# Mutating a minibinder against methylmalonyl-CoA epimerase

The target is a bacterial methylmalonyl-CoA epimerase, an enzyme that interconverts the stereoisomers of methylmalonyl-CoA. Its site consists mainly of strands and loops, mixing aromatic, acidic and small polar residues.

Target sequence: MKIDHINFNVSNLNQSVEFYKKIFGLEEKESGTSNASGNKYKIIGHPEKFYLCLYENTDNVKQNGFNHFGINVDNFQEMIELLRKNKVKIHYGGVVDWPESKSAYIEGPDGEEIEITQFFGGKLN

Starting binder, a helical protein of 66 residues: MSTQLMRDFRDVAREAYKLVNKGPEASIISPEQAIKSLKRLIKEFKEAGGSEEQLKYLEKLLRRLQ

In silico complex, binder last:
């Protein structure tokens, strides 16, 4: 298994994206707007290494910084069975189906949100 | 179900969960914004034939915020 992505809330999306591109050479893979908040986002990174998911948030800036991280697992169904055996609650009503992948969202002991992914980067190409 | 609708589901559910279980300072949206988004999303999920379990999850969050 490996780290899939880290999700951050940032105060200035273009500034943050420019920084990571300049310093670490990360490439943009996706951009859009969250309909939940109206906030813009960009996904940057490298398809076989990792992604950063950056969401712009200017209103409640105390929530800026780390949001959640994703772990890509080798066998998603076995992981789901392990979570259930250990009574780890799967949030958001259960497994989230994407067109080409699945995700499960859980909460760690200190309230950290963890996304478990079936396929690395949800098969972004 | 479209990818955008599932992304909306996840994003709204995350923020509403934080409001319900952790308080208003834990979320990037207000309770009023979450209620509005939940009502819209529930309607869209019903129209798109979304998962009954996920729909019930949204309805539970809405009930807890109202």
């Amino acid at each position: 298994m490996k780290i899939d992505h880290i999700n951050f809330n940032v105060s200035n999306l273009n500034q943050s994206v420019e920084f990571y591109k300049k310093i670490f050479g990360l490439e943009e893979k996706e951009s859009g707007t969250s309909n939940a908040s109206g906030n813009k986002y960009k996904i940057i990174g490298h398809p076989e290494k990792f992604y950063l998911c950056l969401y712009e948030n200017t209103d409640n800036v105390k929530q800026n910084g780390f949001n959640h991280f994703g772990i890509n697992v080798d066998n998603f169904q076995e992981m789901i069975e392990l979570l259930r055996k250990n009574k780890v609650k799967i949030h958001y009503g259960g497994v989230v189906d994407w067109p080409e992948s699945k995700s499960a969202y859980i909460e760690g002991p200190d309230g950290e949100e963890i996304e478990i992914t079936q396929f690395f980067g949800g098969k972004l190409n | 179900m479209s990818t955008q609708l599932m992304r909306d589901f996840r994003d709204v559910a995350r923020e509403a969960y934080k409001l319900v279980n952790k308080g208003p300072e834990a979320s990037i949206i207000s309770p009023e914004q979450a209620i509005k988004s939940l009502k819209r999303l529930i309607k869209e999920f019903k129209e798109a034939g979304g998962s009954e379990e996920q729909l019930k999850y949204l309805e539970k969050l809405l009930r807890r915020l109202q």

Every structure and effect described here is predicted, and no binding measurements are involved. All mutations are in the binder, and each design is compared with the parent sequence, the best one so far.

## Glutamine 33 to lysine, glycine 50 to methionine, tyrosine 57 to isoleucine

Problem: What follows from changing helix 2, a loop and helix 3 together?

Solution: Predicted affinity falls. Lys33 gains a salt bridge to the target's Asp59, while Met50 makes no lasting contact. Ile57 keeps the tyrosine's contact with target Tyr92 but misses Gly93, and several helix 1 contacts disappear. Those losses may outweigh the new bridge.

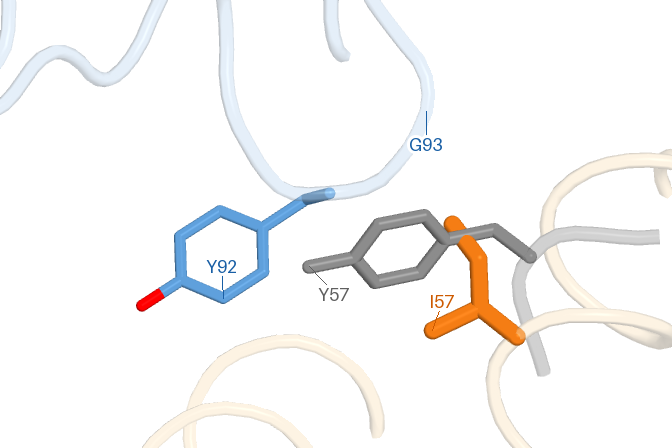
Tyrosine 57 to isoleucine near target Tyr92 and Gly93, with the old side chain gray, the new one orange and target residues blue. In every panel, a dashed line is a polar contact in that particular model; some don't hold up in repeat predictions, and the text doesn't count them.

## Glutamine 54 to asparagine

Problem: Does a shorter amide in helix 3 matter?

Solution: Predicted affinity is essentially unchanged, so the parent sequence stays. Glutamine only grazes the target around Tyr92 and Val96, whereas asparagine hydrogen-bonds to the Tyr92 backbone. The bond may merely replace one with water.

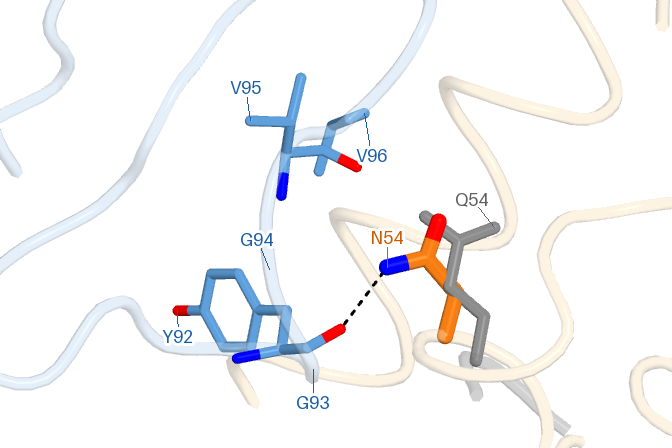
Glutamine 54 to asparagine beside target Tyr92 through Val96.

## Tyrosine 17 to leucine, glutamate 25 to leucine, alanine 26 to lysine

Problem: How do these changes to helix 1 and the following loop fare?

Solution: The modelled interface deteriorates. Leu17 still meets the target's His91 but has no hydroxyl for Glu107. Lys26 leans against target Gln63, yet position 25 loses its backbone bond there. Binder Lys22 and Ser27 also lose their polar contacts, suggesting that the whole segment is disturbed.

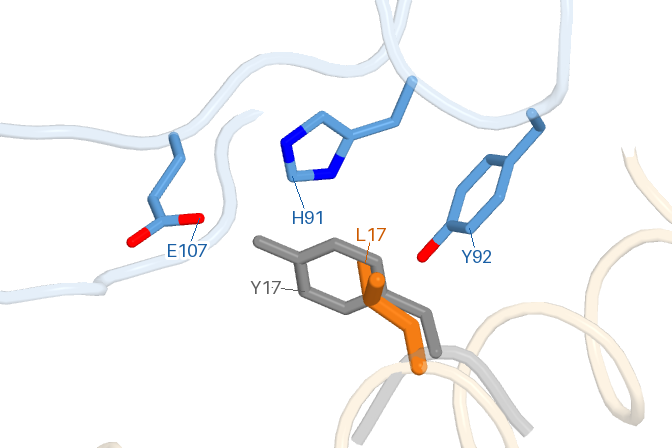
Tyrosine 17 to leucine near target His91, Tyr92 and Glu107.

## Valine 12 to tyrosine, lysine 18 to histidine

Problem: What do two new rings on helix 1 bring?

Solution: This design is predicted to bind worse. Tyr12 retains valine's contact with target Ala36 and adds a hydrogen bond to the Asn35 backbone. His18 skims target Glu113, much as lysine skimmed Asn67. The contacts do not explain the decline.

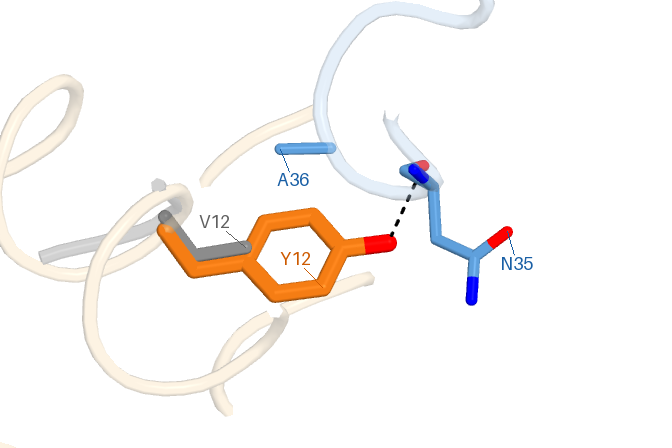
Valine 12 to tyrosine beside target Asn35 and Ala36.

## Serine 27 to histidine, tyrosine 57 to valine

Problem: What if a loop residue grows while a helix 3 residue shrinks?

Solution: Predicted affinity falls sharply. In the parent sequence, the Ser27 backbone bonds to target Asn60, and Tyr57 rests against target Tyr92 and Gly93. The new binder cannot be placed reliably, so its contacts are unknown and neither mutation can be singled out.

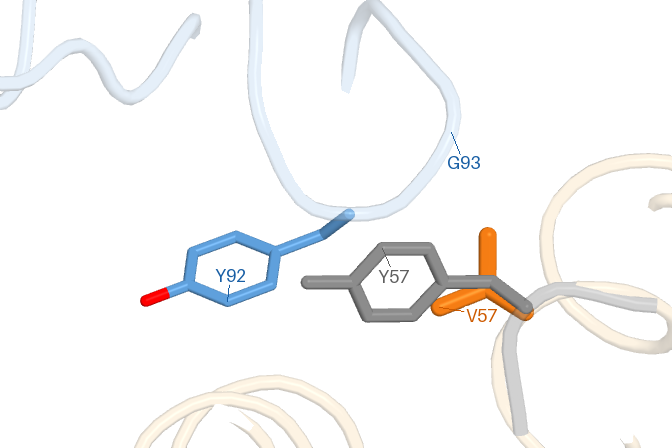
Tyrosine 57 to valine, shown with target Tyr92 and Gly93.

## Lysine 18 to arginine

Problem: Are these positive side chains interchangeable in helix 1?

Solution: Predicted affinity rises, and Arg18 is carried forward. Lysine only brushes the target's Asn67. Arginine hydrogen-bonds to that residue's backbone and forms a salt bridge with Glu113, probably because its longer side chain ends in a broad guanidinium group that can serve both partners.

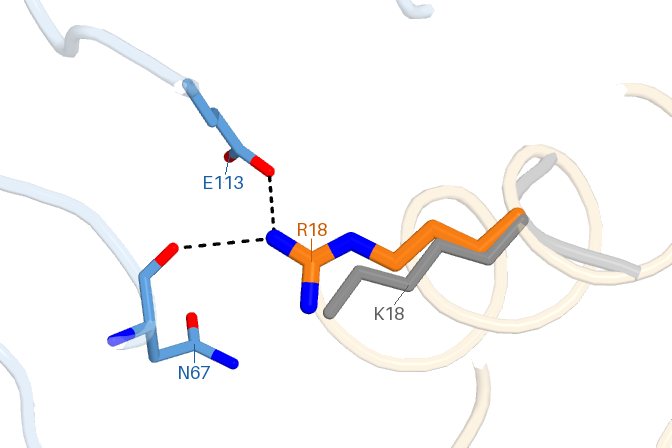
Lysine 18 to arginine near target Asn67 and Glu113.

## Threonine 3 to arginine, methionine 6 to leucine

Problem: How does the start of helix 1 respond to this pair?

Solution: The predicted effect is positive, and both mutations join the parent sequence. The partners stay the same: position 3 lies against target Pro99 and position 6 against Trp98. Leucine may cover the ring with less loss of flexibility than methionine, but the contacts leave the cause open.

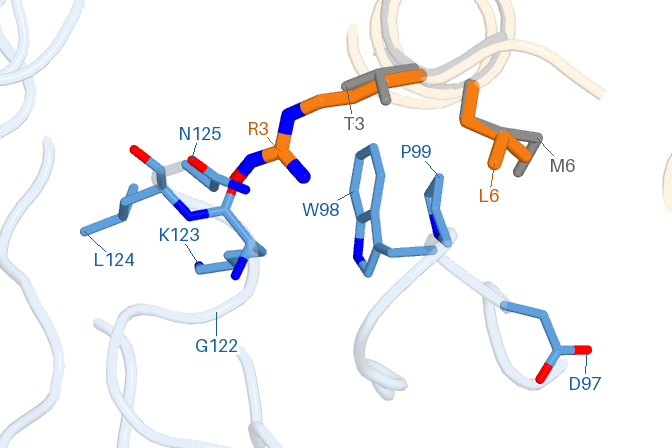
Threonine 3 to arginine and methionine 6 to leucine near target Trp98 and Pro99.

## Isoleucine 28 to leucine, glutamine 54 to asparagine

Problem: What comes of conservative swaps in the loop and helix 3?

Solution: Predicted affinity is lower. Leu28 keeps isoleucine's contact with target Asn57 but loses Gln63. Position 54 trades target Gly93 and a backbone bond to Val95 for a backbone bond to Tyr92. Since Asn54 alone was neutral in an earlier background, the altered branching at position 28 is the likelier cause.

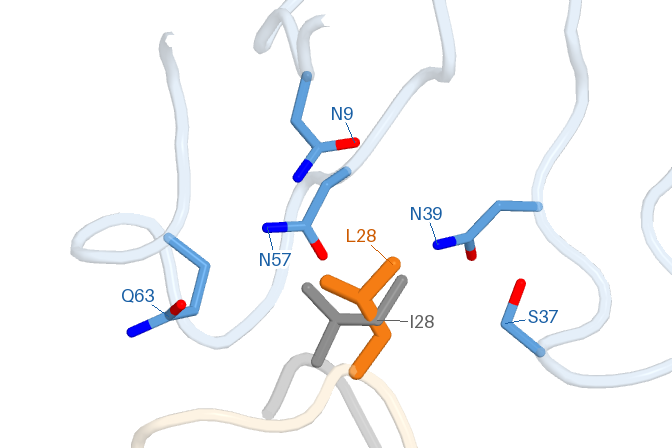
Isoleucine 28 to leucine near target Asn57 and Gln63.

## Arginine 14 to lysine, glutamate 25 to lysine, isoleucine 29 to valine

Problem: What happens with lysines in helix 1 and the loop, plus a smaller loop residue?

Solution: The predicted effect is negative. Lys14 preserves the bonds to target His68 and Glu113 and adds one to Asn67, but lies less snugly against Glu113. Position 25 loses its backbone bond to target Gln63, while Val29 still meets target Ser37. Either loss could contribute.

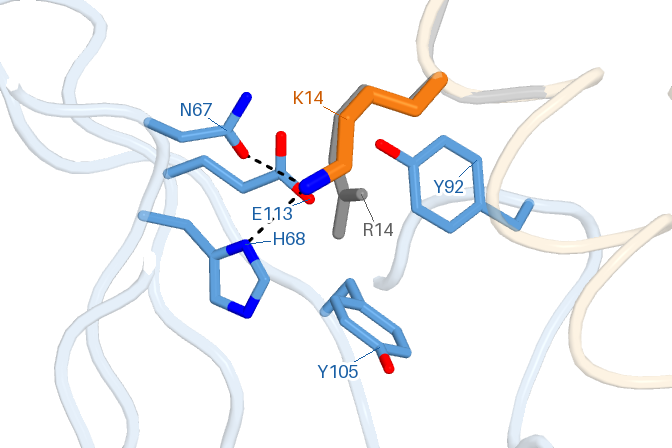
Arginine 14 to lysine near target Asn67, His68, Tyr92 and Glu113.

## Arginine 7 to glutamine, arginine 10 to lysine

Problem: What is the effect of replacing these helix 1 arginines?

Solution: The binder is predicted to bind worse. Arg7 bridges to target Glu30 and both bonds to and lies against Tyr41; neutral glutamine offers only a hydrogen bond to Tyr55. Lys10 stays against target Trp98 and Tyr105 but drops the bond to Tyr105. The lost salt bridge is a plausible contributor.

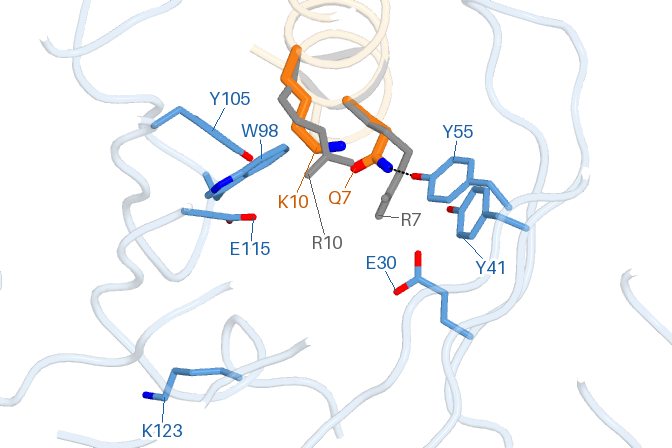
Arginine 7 to glutamine and arginine 10 to lysine near target Glu30, Tyr41, Trp98 and Tyr105.

## Leucine 41 to isoleucine, glutamate 47 to alanine, glutamine 54 to asparagine

Problem: How do these helix 2 changes combine with the shorter amide in helix 3?

Solution: The modelled interface improves, and all three are kept. Ile41 reaches target Ala36, which leucine did not, and position 47 remains outside the interface. Asn54 again bonds to the target's Tyr92 backbone, while binder Asp8 and Asp11 gain bonds to the target's Asn35 backbone and Tyr55. Because Asn54 alone was neutral, the helix 2 changes may matter more.

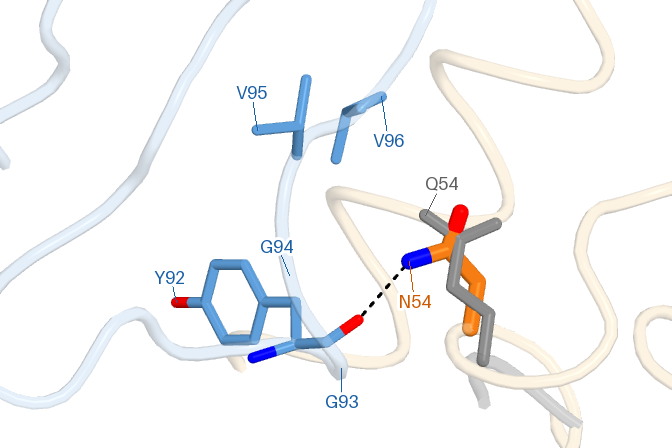
Glutamine 54 to asparagine alongside target Tyr92 through Val96.

## Glutamate 53 to arginine

Problem: What does reversing a charge in helix 3 do?

Solution: Predicted affinity holds steady, and the mutation is not kept. Glutamate only grazes target Gly93. Arginine comes near the like-charged target Arg84, but water may screen the repulsion at this edge of the site.

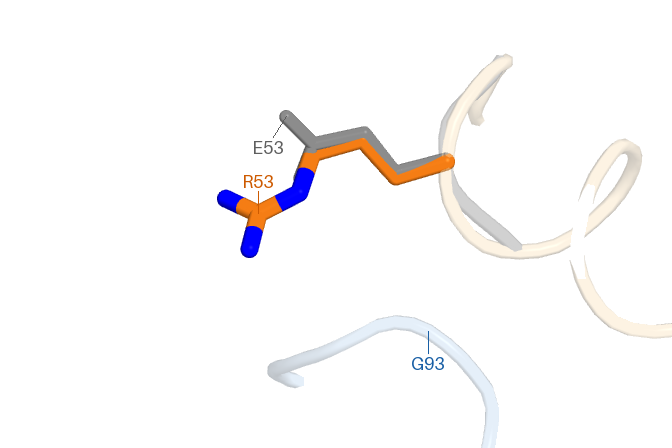
Glutamate 53 to arginine beside target Gly93.

## Aspartate 8 to asparagine

Problem: Can an amide stand in for this helix 1 acid?

Solution: Predicted affinity falls. Asparagine keeps the bond to the backbone of target Asn35 but loses the one to its side chain, perhaps because a donor now replaces an accepting oxygen. Binder Arg3 also moves from target Glu30 and Pro99 to Trp98, so the effect seems to spread along the helix.

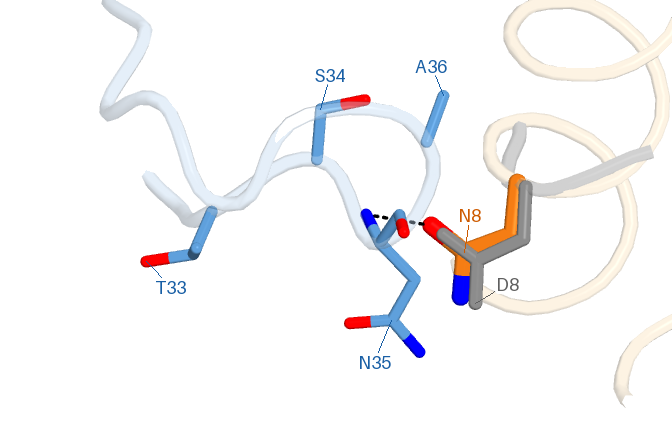
Aspartate 8 to asparagine beside target Thr33 through Ala36.

## Arginine 10 to phenylalanine, lysine 22 to glutamine

Problem: How does helix 1 fare with these positive charges removed?

Solution: Predicted affinity is much lower. Phe10 nestles among target Tyr92, Val96, Trp98 and Tyr105, but forfeits arginine's bonds to Tyr105 and Glu115. Gln22 loses lysine's salt bridge to target Glu107 and its bond to the Gly111 backbone. The added aromatic contact apparently cannot compensate, though the blame cannot be divided.

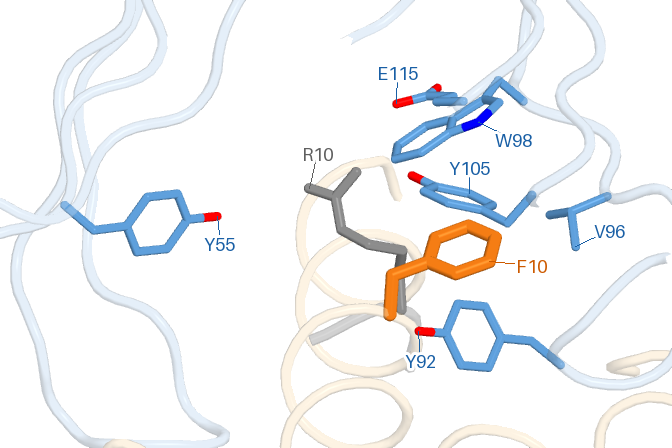
Arginine 10 to phenylalanine among target Tyr92, Val96, Trp98, Tyr105 and Glu115.

## Glutamine 4 to glutamate, arginine 10 to valine, glutamate 44 to aspartate

Problem: What results from a valine and a new acid in helix 1, with a shorter acid in helix 2?

Solution: This design is predicted to bind better and becomes the parent sequence. Val10 sits against target Val96 and Tyr105, giving up Trp98 and arginine's polar bonds. Glu4 loses a bond to the target's Thr33 backbone, and position 44 stays clear of the target. A compact hydrophobic residue may suit this patch, but valine is not tested alone. Arg10 is evidently dispensable here, which casts suspicion on the loss of Lys22 in the previous design.

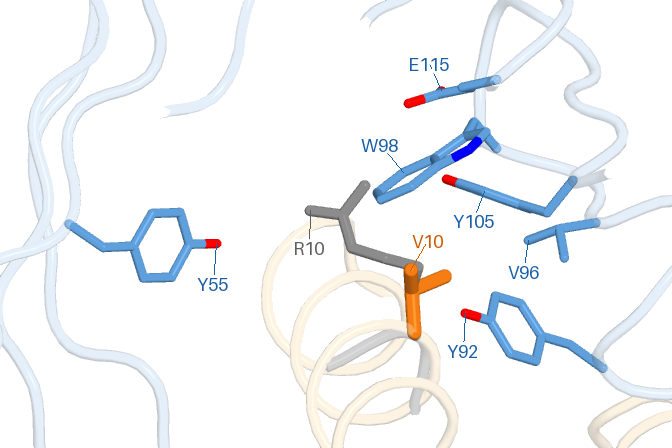
Arginine 10 to valine near target Val96, Trp98, Tyr105 and Glu115.

## Aspartate 8 to serine, isoleucine 28 to glutamate, tyrosine 57 to isoleucine

Problem: What follows from changes spread across helix 1, the loop and helix 3?

Solution: The modelled interface deteriorates badly. Ser8 still bonds to target Asn35, though no longer to its backbone. Glu28 exchanges isoleucine's fit against target Asn57 and Gln63 for a bond to Asn9, possibly at a cost in shedding water. Ile57 retains target Tyr92 and Gly93 this time, but binder Ser37 leaves target Ala36.

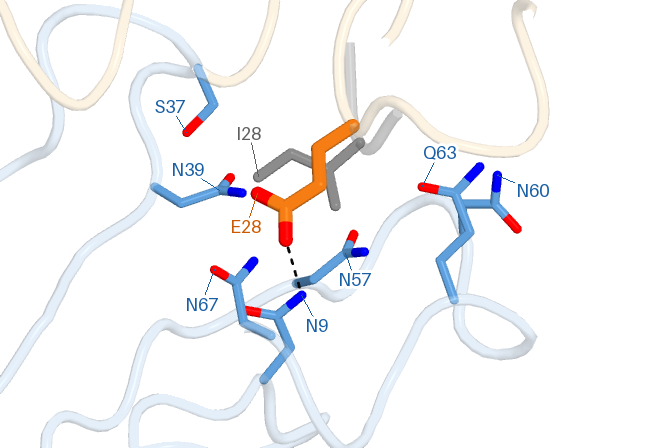
Isoleucine 28 to glutamate near target Asn9, Asn57 and Gln63.

## Glutamate 53 to tryptophan

Problem: Does a large ring at this helix 3 position make a difference?

Solution: The predicted effect is neutral, and glutamate stays. Like glutamate, tryptophan only skims target Gly93. With acidic, basic and aromatic residues faring alike, the position is probably too peripheral to matter.

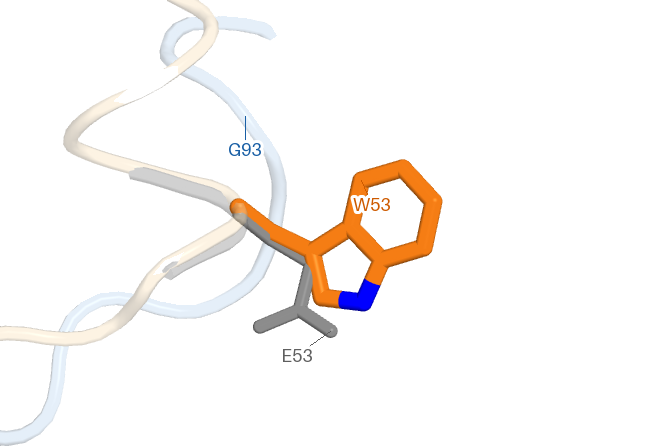
Glutamate 53 to tryptophan beside target Gly93.

## Arginine 18 to glutamate, isoleucine 41 to leucine

Problem: What happens when a helix 1 charge is reversed and helix 2 regains its leucine?

Solution: Predicted affinity falls steeply. Glu18 finds a salt bridge with target Lys62 but abandons Asn67 and Glu113, which it would be expected to repel. Leu41 loses touch with target Ala36. Both may contribute, though only Arg18 has shown a predicted benefit on its own.

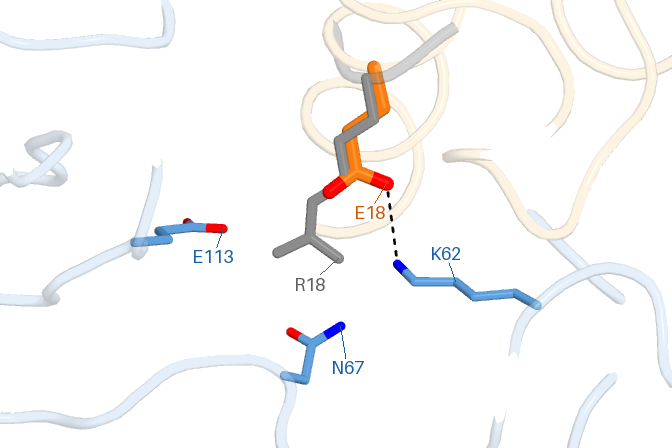
Arginine 18 to glutamate near target Lys62, Asn67 and Glu113.

## Arginine 14 to tryptophan

Problem: How does a bulky ring fare midway along helix 1?

Solution: The design is predicted to bind far worse and is set aside. Tryptophan touches target His68, Tyr92, Tyr105 and Glu113, but loses arginine's hydrogen bond to His68 and salt bridge to Glu113. Binder Lys22 picks up Glu113, while Val10 loses target Val96. The ring probably covers polar groups without satisfying them.

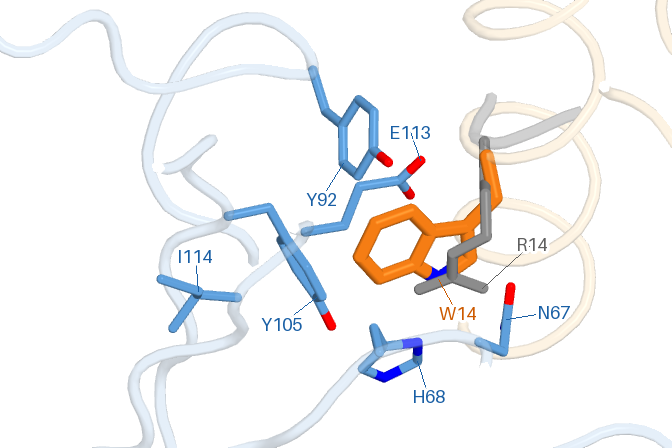
Arginine 14 to tryptophan among target His68, Tyr92, Tyr105 and Glu113.

## What this target wants from a binder

The best design is the one that introduced Glu4, Val10 and Asp44, and it also carries Arg3, Leu6, Arg18, Ile41, Ala47 and Asn54. Its modelled interface is confident, and its predicted affinity is far higher than at the start.

Final sequence: MSRELLRDFVDVAREAYRLVNKGPEASIISPEQAIKSLKRIIKDFKAAGGSEENLKYLEKLLRRLQ

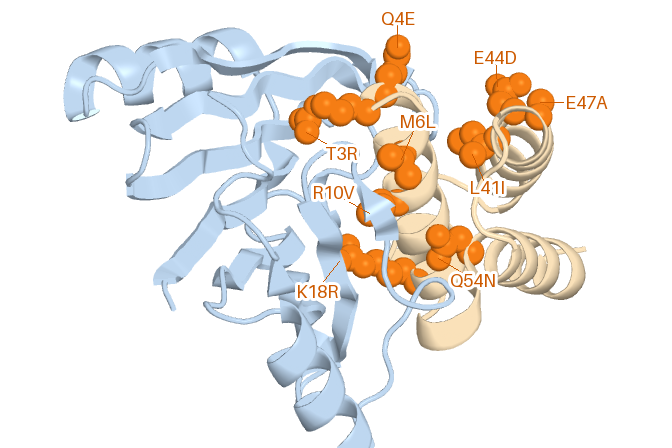
The final complex, with the target pale blue, the binder pale orange and side chains that differ from the start as orange spheres.

The predictions favor a helix 1 that answers the target's acids with positive charge. Single mutations support Arg14 and Arg18 facing target Glu113, and Asp8 accepting hydrogen bonds from target Asn35. Combined mutations suggest keeping Arg7 for target Glu30, and Tyr17 and Lys22 for target Glu107.

For nonpolar contact, the favored designs place Leu6 against target Trp98, Val10 against Val96 and Tyr105, Ile28 against Asn57 and Gln63, Ile41 against Ala36, and Tyr57 against Tyr92 and Gly93. None of these is tested in isolation. Position 53 appears tolerant.

The predictions argue against a bulky ring at position 14, an acid at 18, a neutral residue at 8, and changes that loosen the binder's loop from target Asn60 and Gln63. A new contact is a poor guide when it comes at the expense of a well-placed polar bond.